# Side-chain swaps in an antibody Fv against a lipoyl-binding domain-containing protein

The target was a lipoyl-binding domain-containing protein from Lactobacillaceae.

Target sequence: MENENKYFWTKKDGDNVRLGLSKDAQDELGNVTYIDLPKAGSKLVAGDTFASIEAEKAVSDMPSPVSGTVVEVNPALKESPDALNGDWDEAWLLTLSESK

Starting Fv, numbered sequentially along each chain: VH: EVQLVQSGAEVKKPGSSVKVSCKASGYTFTDYTMHWVRQAPGQGLEWIGEILTKKGRTNYNQKFKDRATLTVDKSTSTAYMELSSLRSEDTAVYYCARFLFLFDRSSDDDIWGQGTLVTVSS VL: DIQMTQSPSSVSASVGDRVTITCKASQGIGGWLAWYQQKPGKSPKLLIYAGHRLQSGVPSRFSDSGSGTDFTLTISSLQPEDFATYFCQQQNVIPWTFGGGTKVEIK

Backbone model:
């Protein structure tokens, strides 16, 4: 598992890359109550806002640490956004294919 | 009013230590990470490290890891930065800061202390 | 550590001028860059943070652009209160590192 950025980790997932929240991000946000993620097929550009998150301590428009096309969004987050407050290495958001 | 108030200027000899305090008021101290940054005369800014005030977890710039110690006292909403084995090149204004990076908290700005001049001279 | 090279080191300008300041990172930082303003004897003040997001209360004449390694702060119409030193900061990986600063002076 690799940290490309202070607030996000990336993990290789076959030919794809999985993106999640770091421990520092979890600690700064507190309990997550809502997250709005892009749909599969959306293109992300590193540094551009890709999602928004509402939490006990903060509301954030989140800049992406990576570029790529969304392949999968974590299905648990629709019903249970507080899954992002669990173990940091399981607090994943989405999977991306690399941009070509 | 949200404020970070730092301890006063210090004059130190090489080899000694300094401990700068930073008292927070007007916000919930434990909800934010506290950062420490210094600015040498005529030079740019240099990040020393950060402390997550609720849990006390720290991240240091490796340059300072052996000499800097960041602590907090939650009961007084005060952060501390201690720098040991002082050298003349440590002469700088030291700032504490509550940065806004990724996460916007409602109605919040970045807040910086007024700065503490530490002069190291023989 | 990521070095941030800022240029120019100073610029003389008049009220109403468009001022452009550049910042170059020694390796890619995506869009994880912030801009600060600092007046003599004062603490820095955040203008723009990662994702090209303007801090609340900062006038819309301030904007930035860029990604990867090359970034630009623009003041579209310089005002008297804008005479100050400006710093970039990368916010991608620790240690956070700053540019050397650009002093904007009255012509």
């Amino acid at each position: 598992m690799e940290n490309e950025n202070k607030y996000f980790w990336t993990k290789k997932d076959g030919d794809n890359v999985r993106l999640g929240l770091s421990k520092d991000a979890q600690d700064e946000l507190g309990n997550v109550t809502y997250i709005d993620l892009p749909k599969a097929g959306s293109k992300l550009v590193a540094g551009d806002t890709f999602a928004s998150i509402e939490a006990e301590k903060a509301v954030s428009d989140m800049p992406s640490p990576v570029s790529g096309t969304v392949v999968e969004v974590n299905p648990a987050l629709k019903e249970s956004p507080d899954a992002l407050n669990g173990d940091w290495d399981e607090a994943w958001l989405l999977t991306l294919s690399e941009s070509k | 009013e949200v404020q970070l108030v730092q301890s006063g200027a210090e004059v130190k000899k090489p080899g000694s230590s300094v401990k700068v305090s930073c008292k927070a008021s007007g916000y919930t101290f434990t909800d934010y990470t506290m950062h420490w940054v210094r600015q040498a005369p005529g030079q740019g800014l240099e990040w020393i490290g950060e402390i997550l005030t609720k849990k006390g977890r720290t991240n240091y710039n490796q340059k300072f890891k052996d000499r800097a110690t960041l602590t907090v006292d939650k009961s007084t909403s005060t952060a501390y930065m201690e720098l040991s084995s002082l050298r003349s090149e440590d002469t700088a204004v030291y700032y504490c800061a509550r940065f806004l990076f990724l996460f916007d908290r409602s109605s919040d700005d970045d807040i910086w202390g007024q700065g503490t001049l530490v002069t190291v001279s023989s | 550590d990521i070095q941030m090279t800022q240029s120019p080191s100073s610029v003389s300008a008049s009220v109403g001028d468009r001022v452009t300041i550049t910042c170059k990172a020694s390796q890619g930082i995506g869009g994880w860059l912030a801009w600060y303003q600092q007046k003599p004897g004062k603490s820095p003040k955040l203008l723009i943070y990662a994702g090209h997001r303007l801090q609340s209360g900062v006038p819309s004449r301030f904007s930035d652009s860029g990604s990867g390694t090359d970034f630009t702060l623009t003041i579209s119409s310089l005002q008297p209160e804008d005479f100050a030193t400006y710093f970039c900061q990368q916010q991608n990986v620790i240690p956070w590192t700053f540019g050397g600063g650009t002093k904007v002076e009255i012509k």

All structures and changes in binding were computed, not measured.

## Candidate 1

Heavy-chain Arg105→Trp replaced a CDR-H3 residue that lay against target Lys57 and Ala58 and hydrogen-bonded to the Lys57 backbone. The swap was predicted to leave the Fv less able to bind than its parent, the starting design. Tryptophan kept the packing but lost the hydrogen bond, which probably explained the decline.

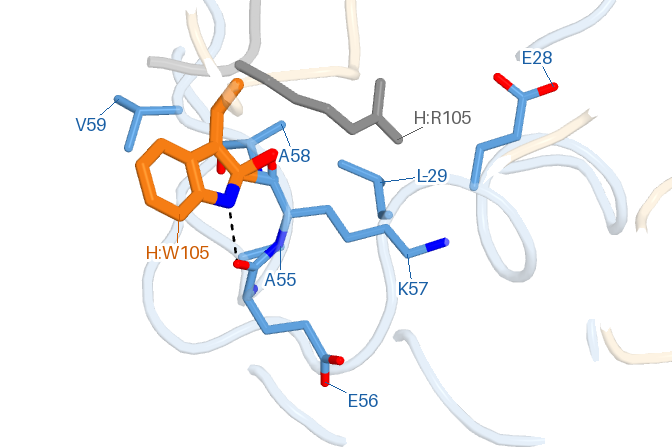
Heavy-chain Arg105→Trp, with the old side chain gray, the new one orange, and target residues including Lys57 and Ala58 blue. The close-ups each come from a single predicted structure, whose polar contacts are dashed; the text follows the consensus of the predictions, so the two can differ.

## Candidate 2

Heavy-chain Phe101→Ile altered a CDR-H3 contact with target Tyr7. The variant showed essentially unchanged predicted binding, and the parent was retained. Isoleucine also touched Tyr7, suggesting that this contact did not require an aromatic ring.

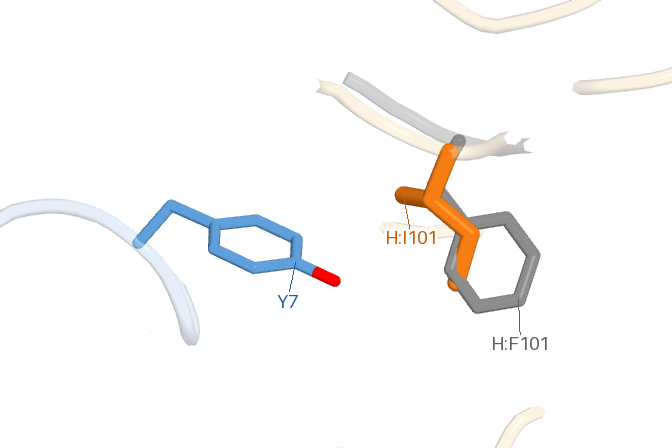
Heavy-chain Phe101→Ile beside target Tyr7.

## Candidate 3

Light-chain Gly51→Phe added a side chain in CDR-L2, where glycine had only grazed target Gly47. In simulations, the variant bound far more favorably and became the parent.

The ring rested on target Ala46 and Gly47, probably filling empty space beside that loop. Light-chain Arg53 gained a hydrogen bond to the Gly47 backbone, and heavy-chain Tyr32 and Asp104 engaged target Lys57. These gains apparently outweighed hydrogen bonds lost by light-chain Trp32 and Asn92.

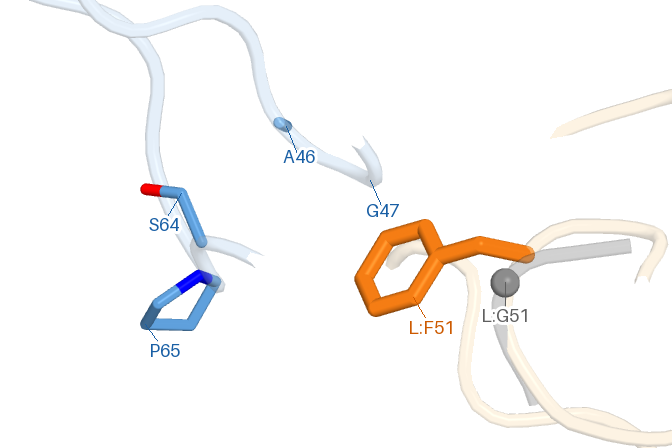
Light-chain Gly51→Phe near target Ala46 and Gly47, with the old binder overlaid on the new pose.

## Candidate 4

Heavy-chain Asn59→Pro/Phe103→Trp accompanied light-chain Trp96→Phe. Asn59 had hydrogen-bonded to target Asp24, Phe103 had occupied a hydrophobic target patch including Tyr7, Leu21 and Met62, and Trp96 had touched target Lys6. The modelled grip loosened.

Light-chain Phe96 kept its contact, but proline lost the hydrogen bond. Heavy-chain Trp103 lost Leu21, Met62 and a backbone hydrogen bond to target Ser60. Either heavy-chain swap could have contributed.

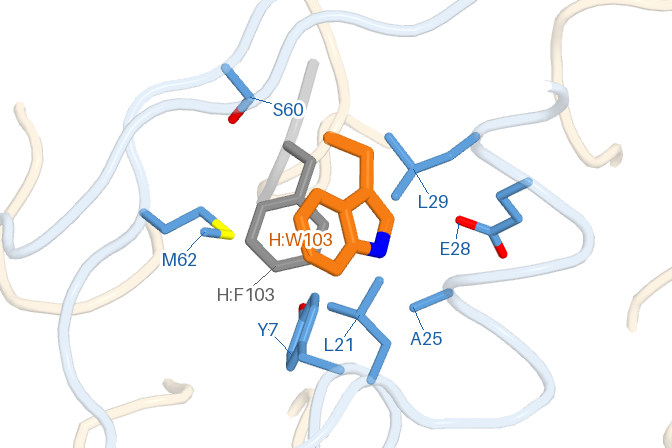
Heavy-chain Phe103→Trp among target Tyr7, Leu21, Leu29 and Met62.

## Candidate 5

Heavy-chain Thr33→Arg/Phe101→Tyr was combined with light-chain Phe51→Ser. Thr33 had hydrogen-bonded to target Glu28, Phe101 had touched target Lys6, Tyr7, Ala25 and Glu28, and Phe51 had covered target Ala46 and Gly47. The variant was expected to be far less able to bind. It could not be placed reliably on the target, so its contacts were unknown, although losing the Phe51 ring was a plausible cause.

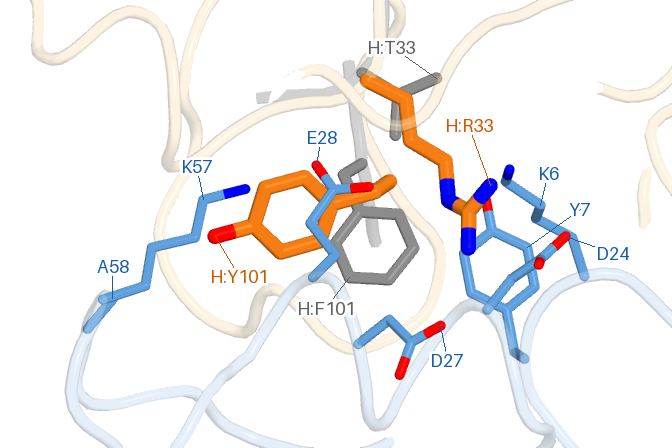
Heavy-chain Thr33→Arg/Phe101→Tyr, overlaid on the parent's pose near target Tyr7 and Glu28.

## Candidate 6

Light-chain Arg53→Tyr replaced a CDR-L2 residue that hydrogen-bonded to the target Gly47 backbone and leaned on target Pro63. The variant showed greatly reduced predicted binding. Tyrosine made no lasting contact, and heavy-chain contacts with target Lys57 also receded. The rigid ring probably could not reproduce arginine's long, flexible reach to the backbone.

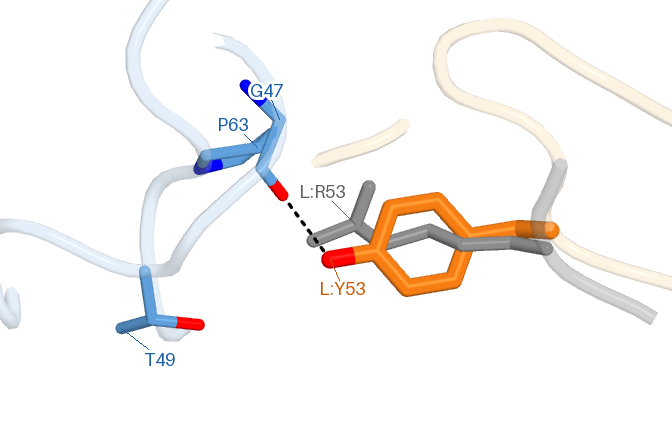
Light-chain Arg53→Tyr near target Gly47, Thr49 and Pro63.

## Candidate 7

Heavy-chain Asp31→Tyr joined light-chain Phe51→Ile/Trp96→Met. The old residues had contacted target Lys57, the Ala46–Gly47 loop and Lys6, respectively. The simulated complex was far less favorable than the parent's.

Heavy-chain Tyr31 touched Lys57 without the earlier backbone hydrogen bond. Light-chain Ile51 met target Gly47 and Pro63 but not Ala46, while Met96 still reached Lys6. The lost bond and poorer loop coverage may both have mattered.

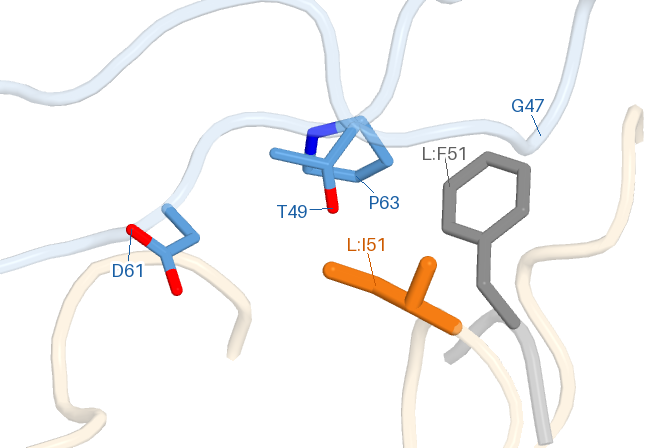
Light-chain Phe51→Ile near target Gly47 and Pro63, with the old binder overlaid on the new pose.

## Candidate 8

Heavy-chain Arg57→Phe/Asn59→Arg/Phe101→Leu changed residues facing the target helix. Arg57 had formed salt bridges with target Asp24 and Asp27, Asn59 had bonded to Asp24, and Phe101 had touched target Lys6, Tyr7, Ala25 and Glu28. The predicted grip loosened.

Heavy-chain Arg59 paired with target Glu4 and Asp24, but Phe57 kept only packing on target Lys23, and Leu101 lost Lys6. Heavy-chain Glu50 and Lys55 also lost salt bridges, suggesting poorer charge pairing overall.

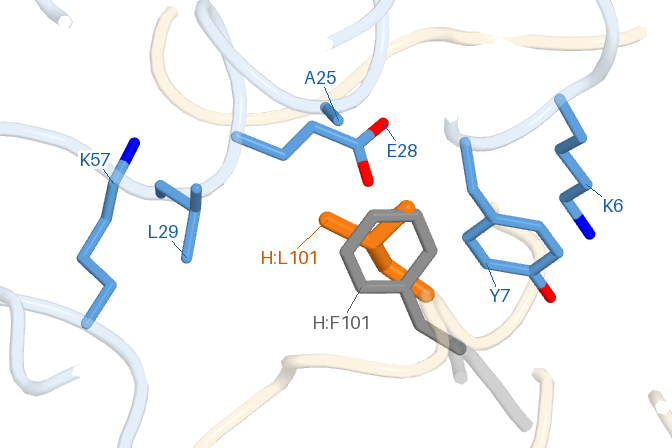
Heavy-chain Phe101→Leu among target Lys6, Tyr7, Ala25 and Glu28.

## Candidate 9

Heavy-chain Leu102→Ile came with light-chain Arg53→His/Asn92→Tyr. Leu102 had touched target Tyr7 and Pro63, while Arg53 and Asn92 had hydrogen-bonded to target Gly47 and Asn5, respectively. The swaps were predicted to leave the Fv less able to bind.

Isoleucine retained only Tyr7, and histidine had no stable partner. Light-chain Tyr92 made backbone hydrogen bonds with target Asn5 and Lys6, apparently too little to compensate.

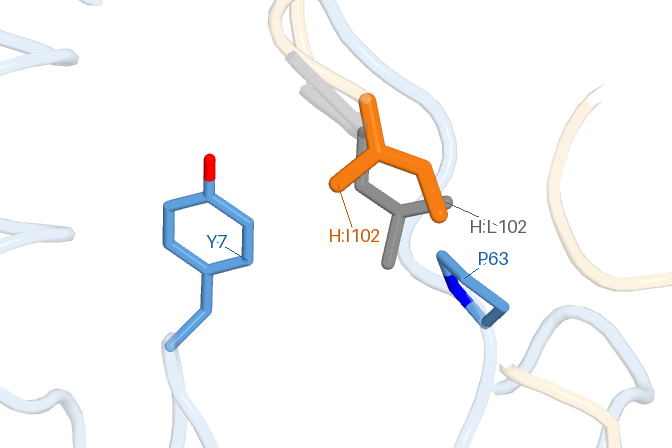
Heavy-chain Leu102→Ile beside target Tyr7 and Pro63.

## Candidate 10

Heavy-chain Lys54→Tyr accompanied light-chain Phe51→Thr/Arg53→Met. Lys54 had only brushed target Glu56, whereas the light-chain pair had held the target loop around Gly47. The variant showed sharply reduced computed binding. None of the new residues kept a steady contact, and the Fv shifted on the target, probably because CDR-L2 no longer anchored it.

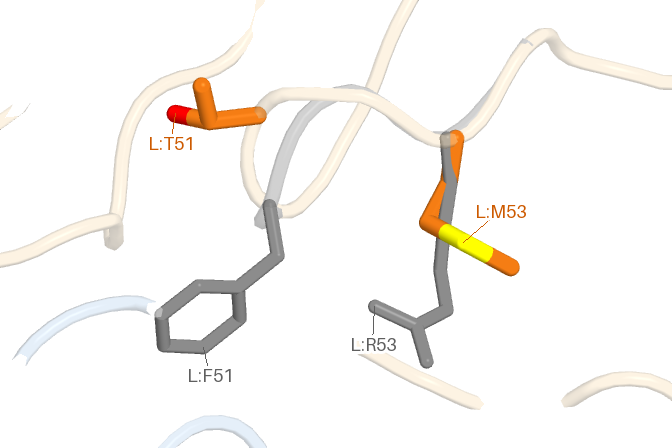
Light-chain Phe51→Thr/Arg53→Met, with the old binder overlaid on the new pose.

## Candidate 11

Light-chain Phe51→Ala removed the ring covering target Ala46 and Gly47. In simulations, the variant bound far less favorably than the parent. Alanine touched target Gly47 and Pro63 but missed Ala46, and heavy-chain contacts with target Lys57 and Asp27 were lost. The ring therefore seemed to support the seating of the whole Fv.

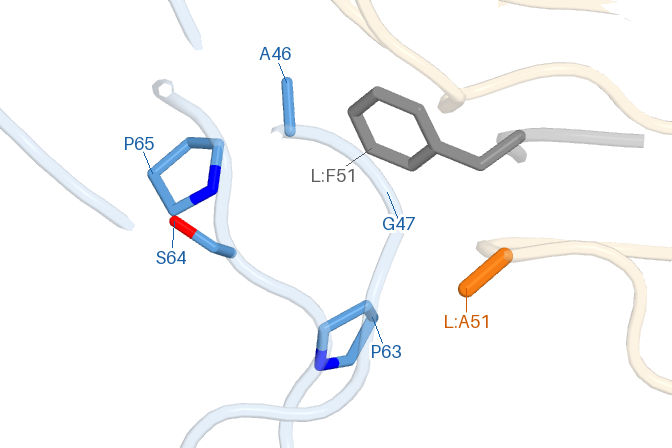
Light-chain Phe51→Ala near target Ala46, Gly47 and Pro63.

## Candidate 12

Heavy-chain Thr33→Glu/Arg57→Tyr/Leu102→Val altered each heavy-chain CDR. Thr33 had bonded to target Glu28, Arg57 had paired with target Asp24 and Asp27, and Leu102 had touched target Tyr7 and Pro63. The modelled grip loosened greatly. No dependable pose emerged to explain this, but adding a negative charge and removing a positive one beside an acidic helix was plausibly unfavorable.

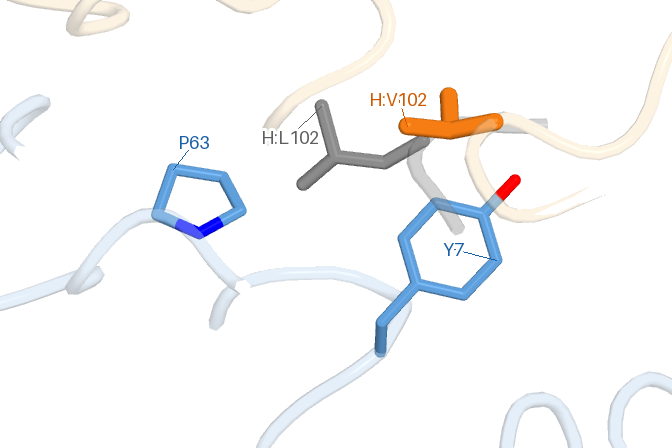
Heavy-chain Leu102→Val with target Tyr7 and Pro63.

## Candidate 13

Heavy-chain Asp31→Thr/Phe103→His was combined with light-chain Ile94→Asn. Asp31 had contacted target Lys57, Phe103 had occupied the hydrophobic patch, and Ile94 in CDR-L3 had lacked a stable partner. The variant was predicted to be better able to bind and became the parent.

Heavy-chain Thr31 made only glancing contacts, but His103 lay against target Asp61, their backbones hydrogen-bonded, and Arg105 gained a backbone bond with target Val59. Light-chain Asn94 hydrogen-bonded to target Lys6. These polar contacts may have outweighed the lost hydrophobic packing, although no swap could be credited alone.

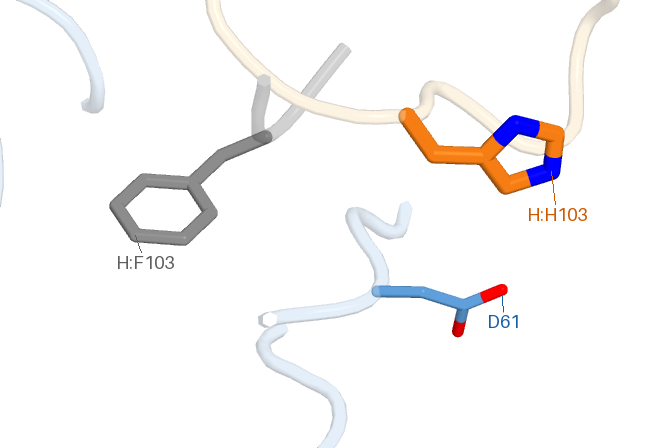
Heavy-chain Phe103→His beside target Asp61, with the old binder overlaid on the new pose.

## Candidate 14

Light-chain Phe51→Ile replaced a ring that now rested on target Gly47 and Pro63. The variant showed much weaker predicted binding. Isoleucine made no persistent contact, and light-chain Arg53 lost its bond to Gly47. Hydrophobicity alone thus appeared insufficient without the ring's reach and flat face.

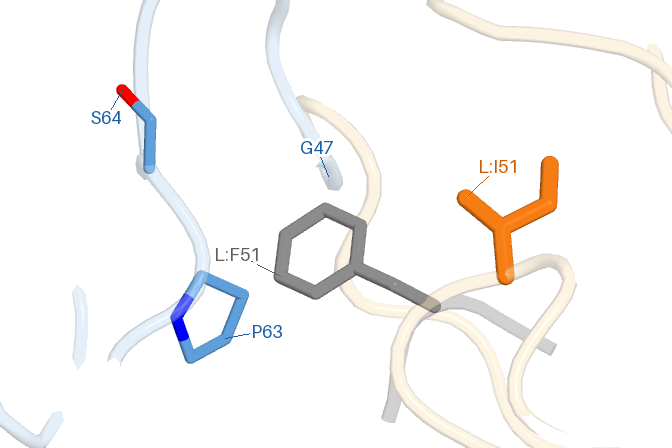
Light-chain Phe51→Ile near target Gly47, Pro63 and Ser64.

## Candidate 15

Heavy-chain Thr31→Ser/Thr33→Phe joined light-chain Arg53→Leu. Thr31 had skimmed the target, Thr33 had hydrogen-bonded to target Glu28, and Arg53 had bonded to target Gly47 and Thr49. The simulated variant bound far less favorably than the parent.

Serine touched target Lys57 and phenylalanine met target Asp24 and Glu28, while leucine found no steady partner. Replacing hydrogen-bonding side chains with nonpolar ones probably cost more than the new packing returned.

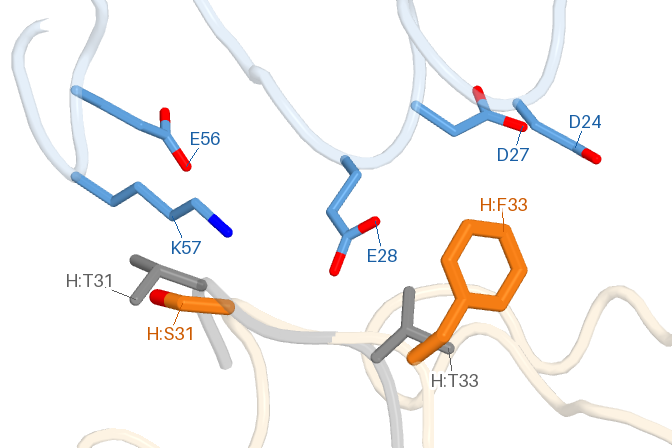
Heavy-chain Thr31→Ser/Thr33→Phe near target Asp24, Glu28 and Lys57.

## Candidate 16

Heavy-chain Tyr32→Glu/Leu102→Trp came with light-chain Trp32→Val. Tyr32 had touched target Lys57, while Leu102 and Trp32 had both packed against target Tyr7 and Pro63. The swaps were expected to leave the Fv far less able to bind. Its placement was too uncertain to assign contacts, but crowding from the new tryptophan and a gap left by valine were possible causes.

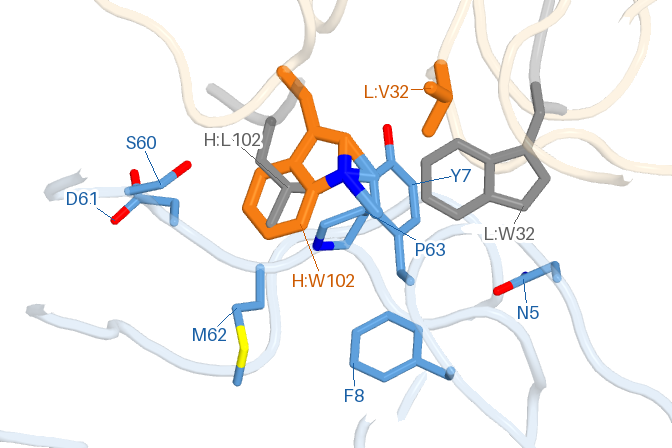
Heavy-chain Leu102→Trp and light-chain Trp32→Val near target Tyr7, Phe8 and Pro63.

## Candidate 17

Heavy-chain Asp104→Met changed a CDR-H3 residue that scarcely reached target Ala58 and Val59. The variant showed about the same computed binding, and the parent was kept. Methionine reached target Pro63 and heavy-chain His103 exchanged packing on target Asp61 for contact with Glu28, so gains and losses apparently balanced.

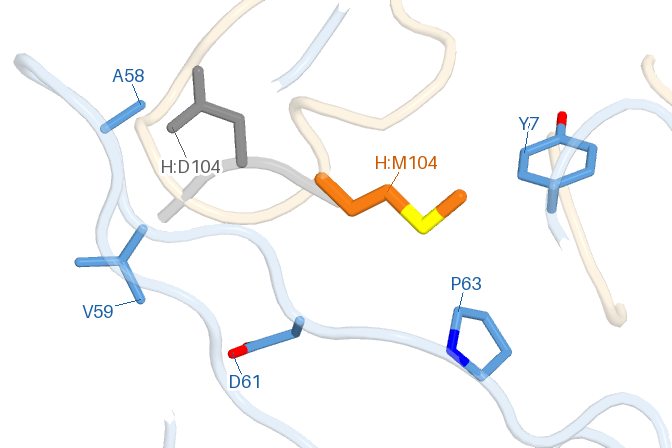
Heavy-chain Asp104→Met near target Ala58, Val59 and Pro63.

## Candidate 18

Heavy-chain Thr31→Asp/Leu52→Phe/Lys54→Asp restored the starting residue in CDR-H1 and altered CDR-H2. Thr31 had made marginal contacts, Leu52 had touched target Asp27, and Lys54 had formed a salt bridge with target Glu56. The predicted grip tightened, and the swaps were kept.

Both aspartates lay against target Lys57, with Asp54 forming a salt bridge, while Phe52 covered target Asp24 as well as Asp27. Better charge matching and broader helix packing probably helped, but their contributions were not separated.

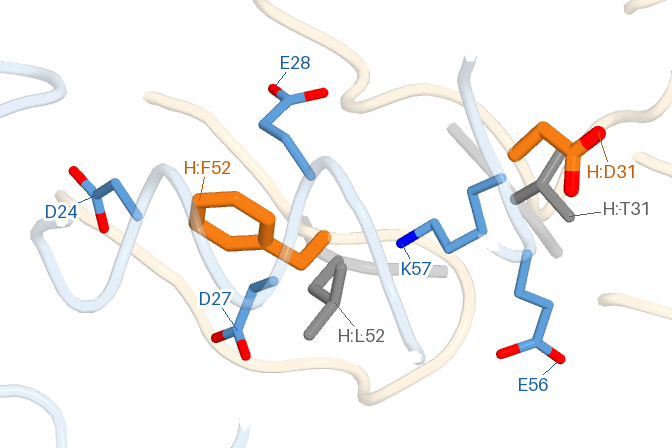
Heavy-chain Thr31→Asp/Leu52→Phe near target Asp24, Asp27 and Lys57.

## The best design and what the predictions favored

Candidate 18 was the best overall, with a confidently modelled interface and far better predicted binding than the start. It carried heavy-chain Leu52→Phe/Lys54→Asp/Phe103→His and light-chain Gly51→Phe/Ile94→Asn.

Final sequence: VH: EVQLVQSGAEVKKPGSSVKVSCKASGYTFTDYTMHWVRQAPGQGLEWIGEIFTDKGRTNYNQKFKDRATLTVDKSTSTAYMELSSLRSEDTAVYYCARFLFLHDRSSDDDIWGQGTLVTVSS VL: DIQMTQSPSSVSASVGDRVTITCKASQGIGGWLAWYQQKPGKSPKLLIYAFHRLQSGVPSRFSDSGSGTDFTLTISSLQPEDFATYFCQQQNVNPWTFGGGTKVEIK

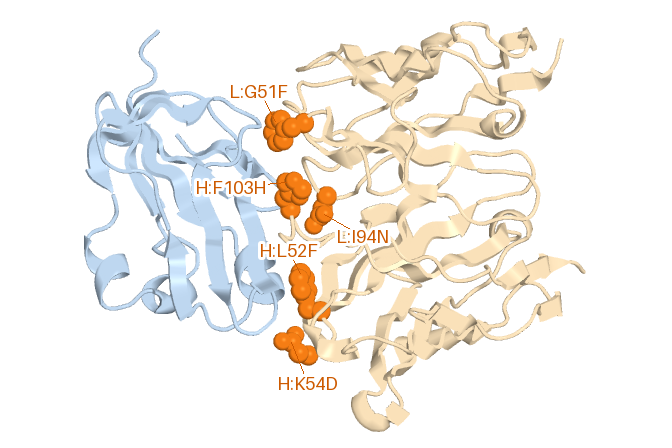
The final complex, with the target pale blue, the binder pale orange and side chains differing from the start shown as orange spheres.

The predictions most clearly favored phenylalanine at light-chain 51 and arginine at light-chain 53, which covered and hydrogen-bonded to the target loop around Gly47. A single swap also supported arginine over tryptophan at heavy-chain 105.

Evidence elsewhere came from combined swaps and was less certain. The target's acidic helix suited hydrogen-bonding heavy-chain Thr33 and Asn59, positive Arg57 and aromatic Phe52. Target Lys57 suited acidic residues at heavy-chain 31 and 54, and target Lys6 a polar partner at light-chain 94. Heavy-chain Phe101 and Leu102 and light-chain Trp32 supplied hydrophobic packing around target Tyr7 and Phe8.

The predictions argued against small or aliphatic residues at light-chain 51, replacing light-chain Arg53, and giving up hydrogen bonds or salt bridges to the acidic helix for added bulk.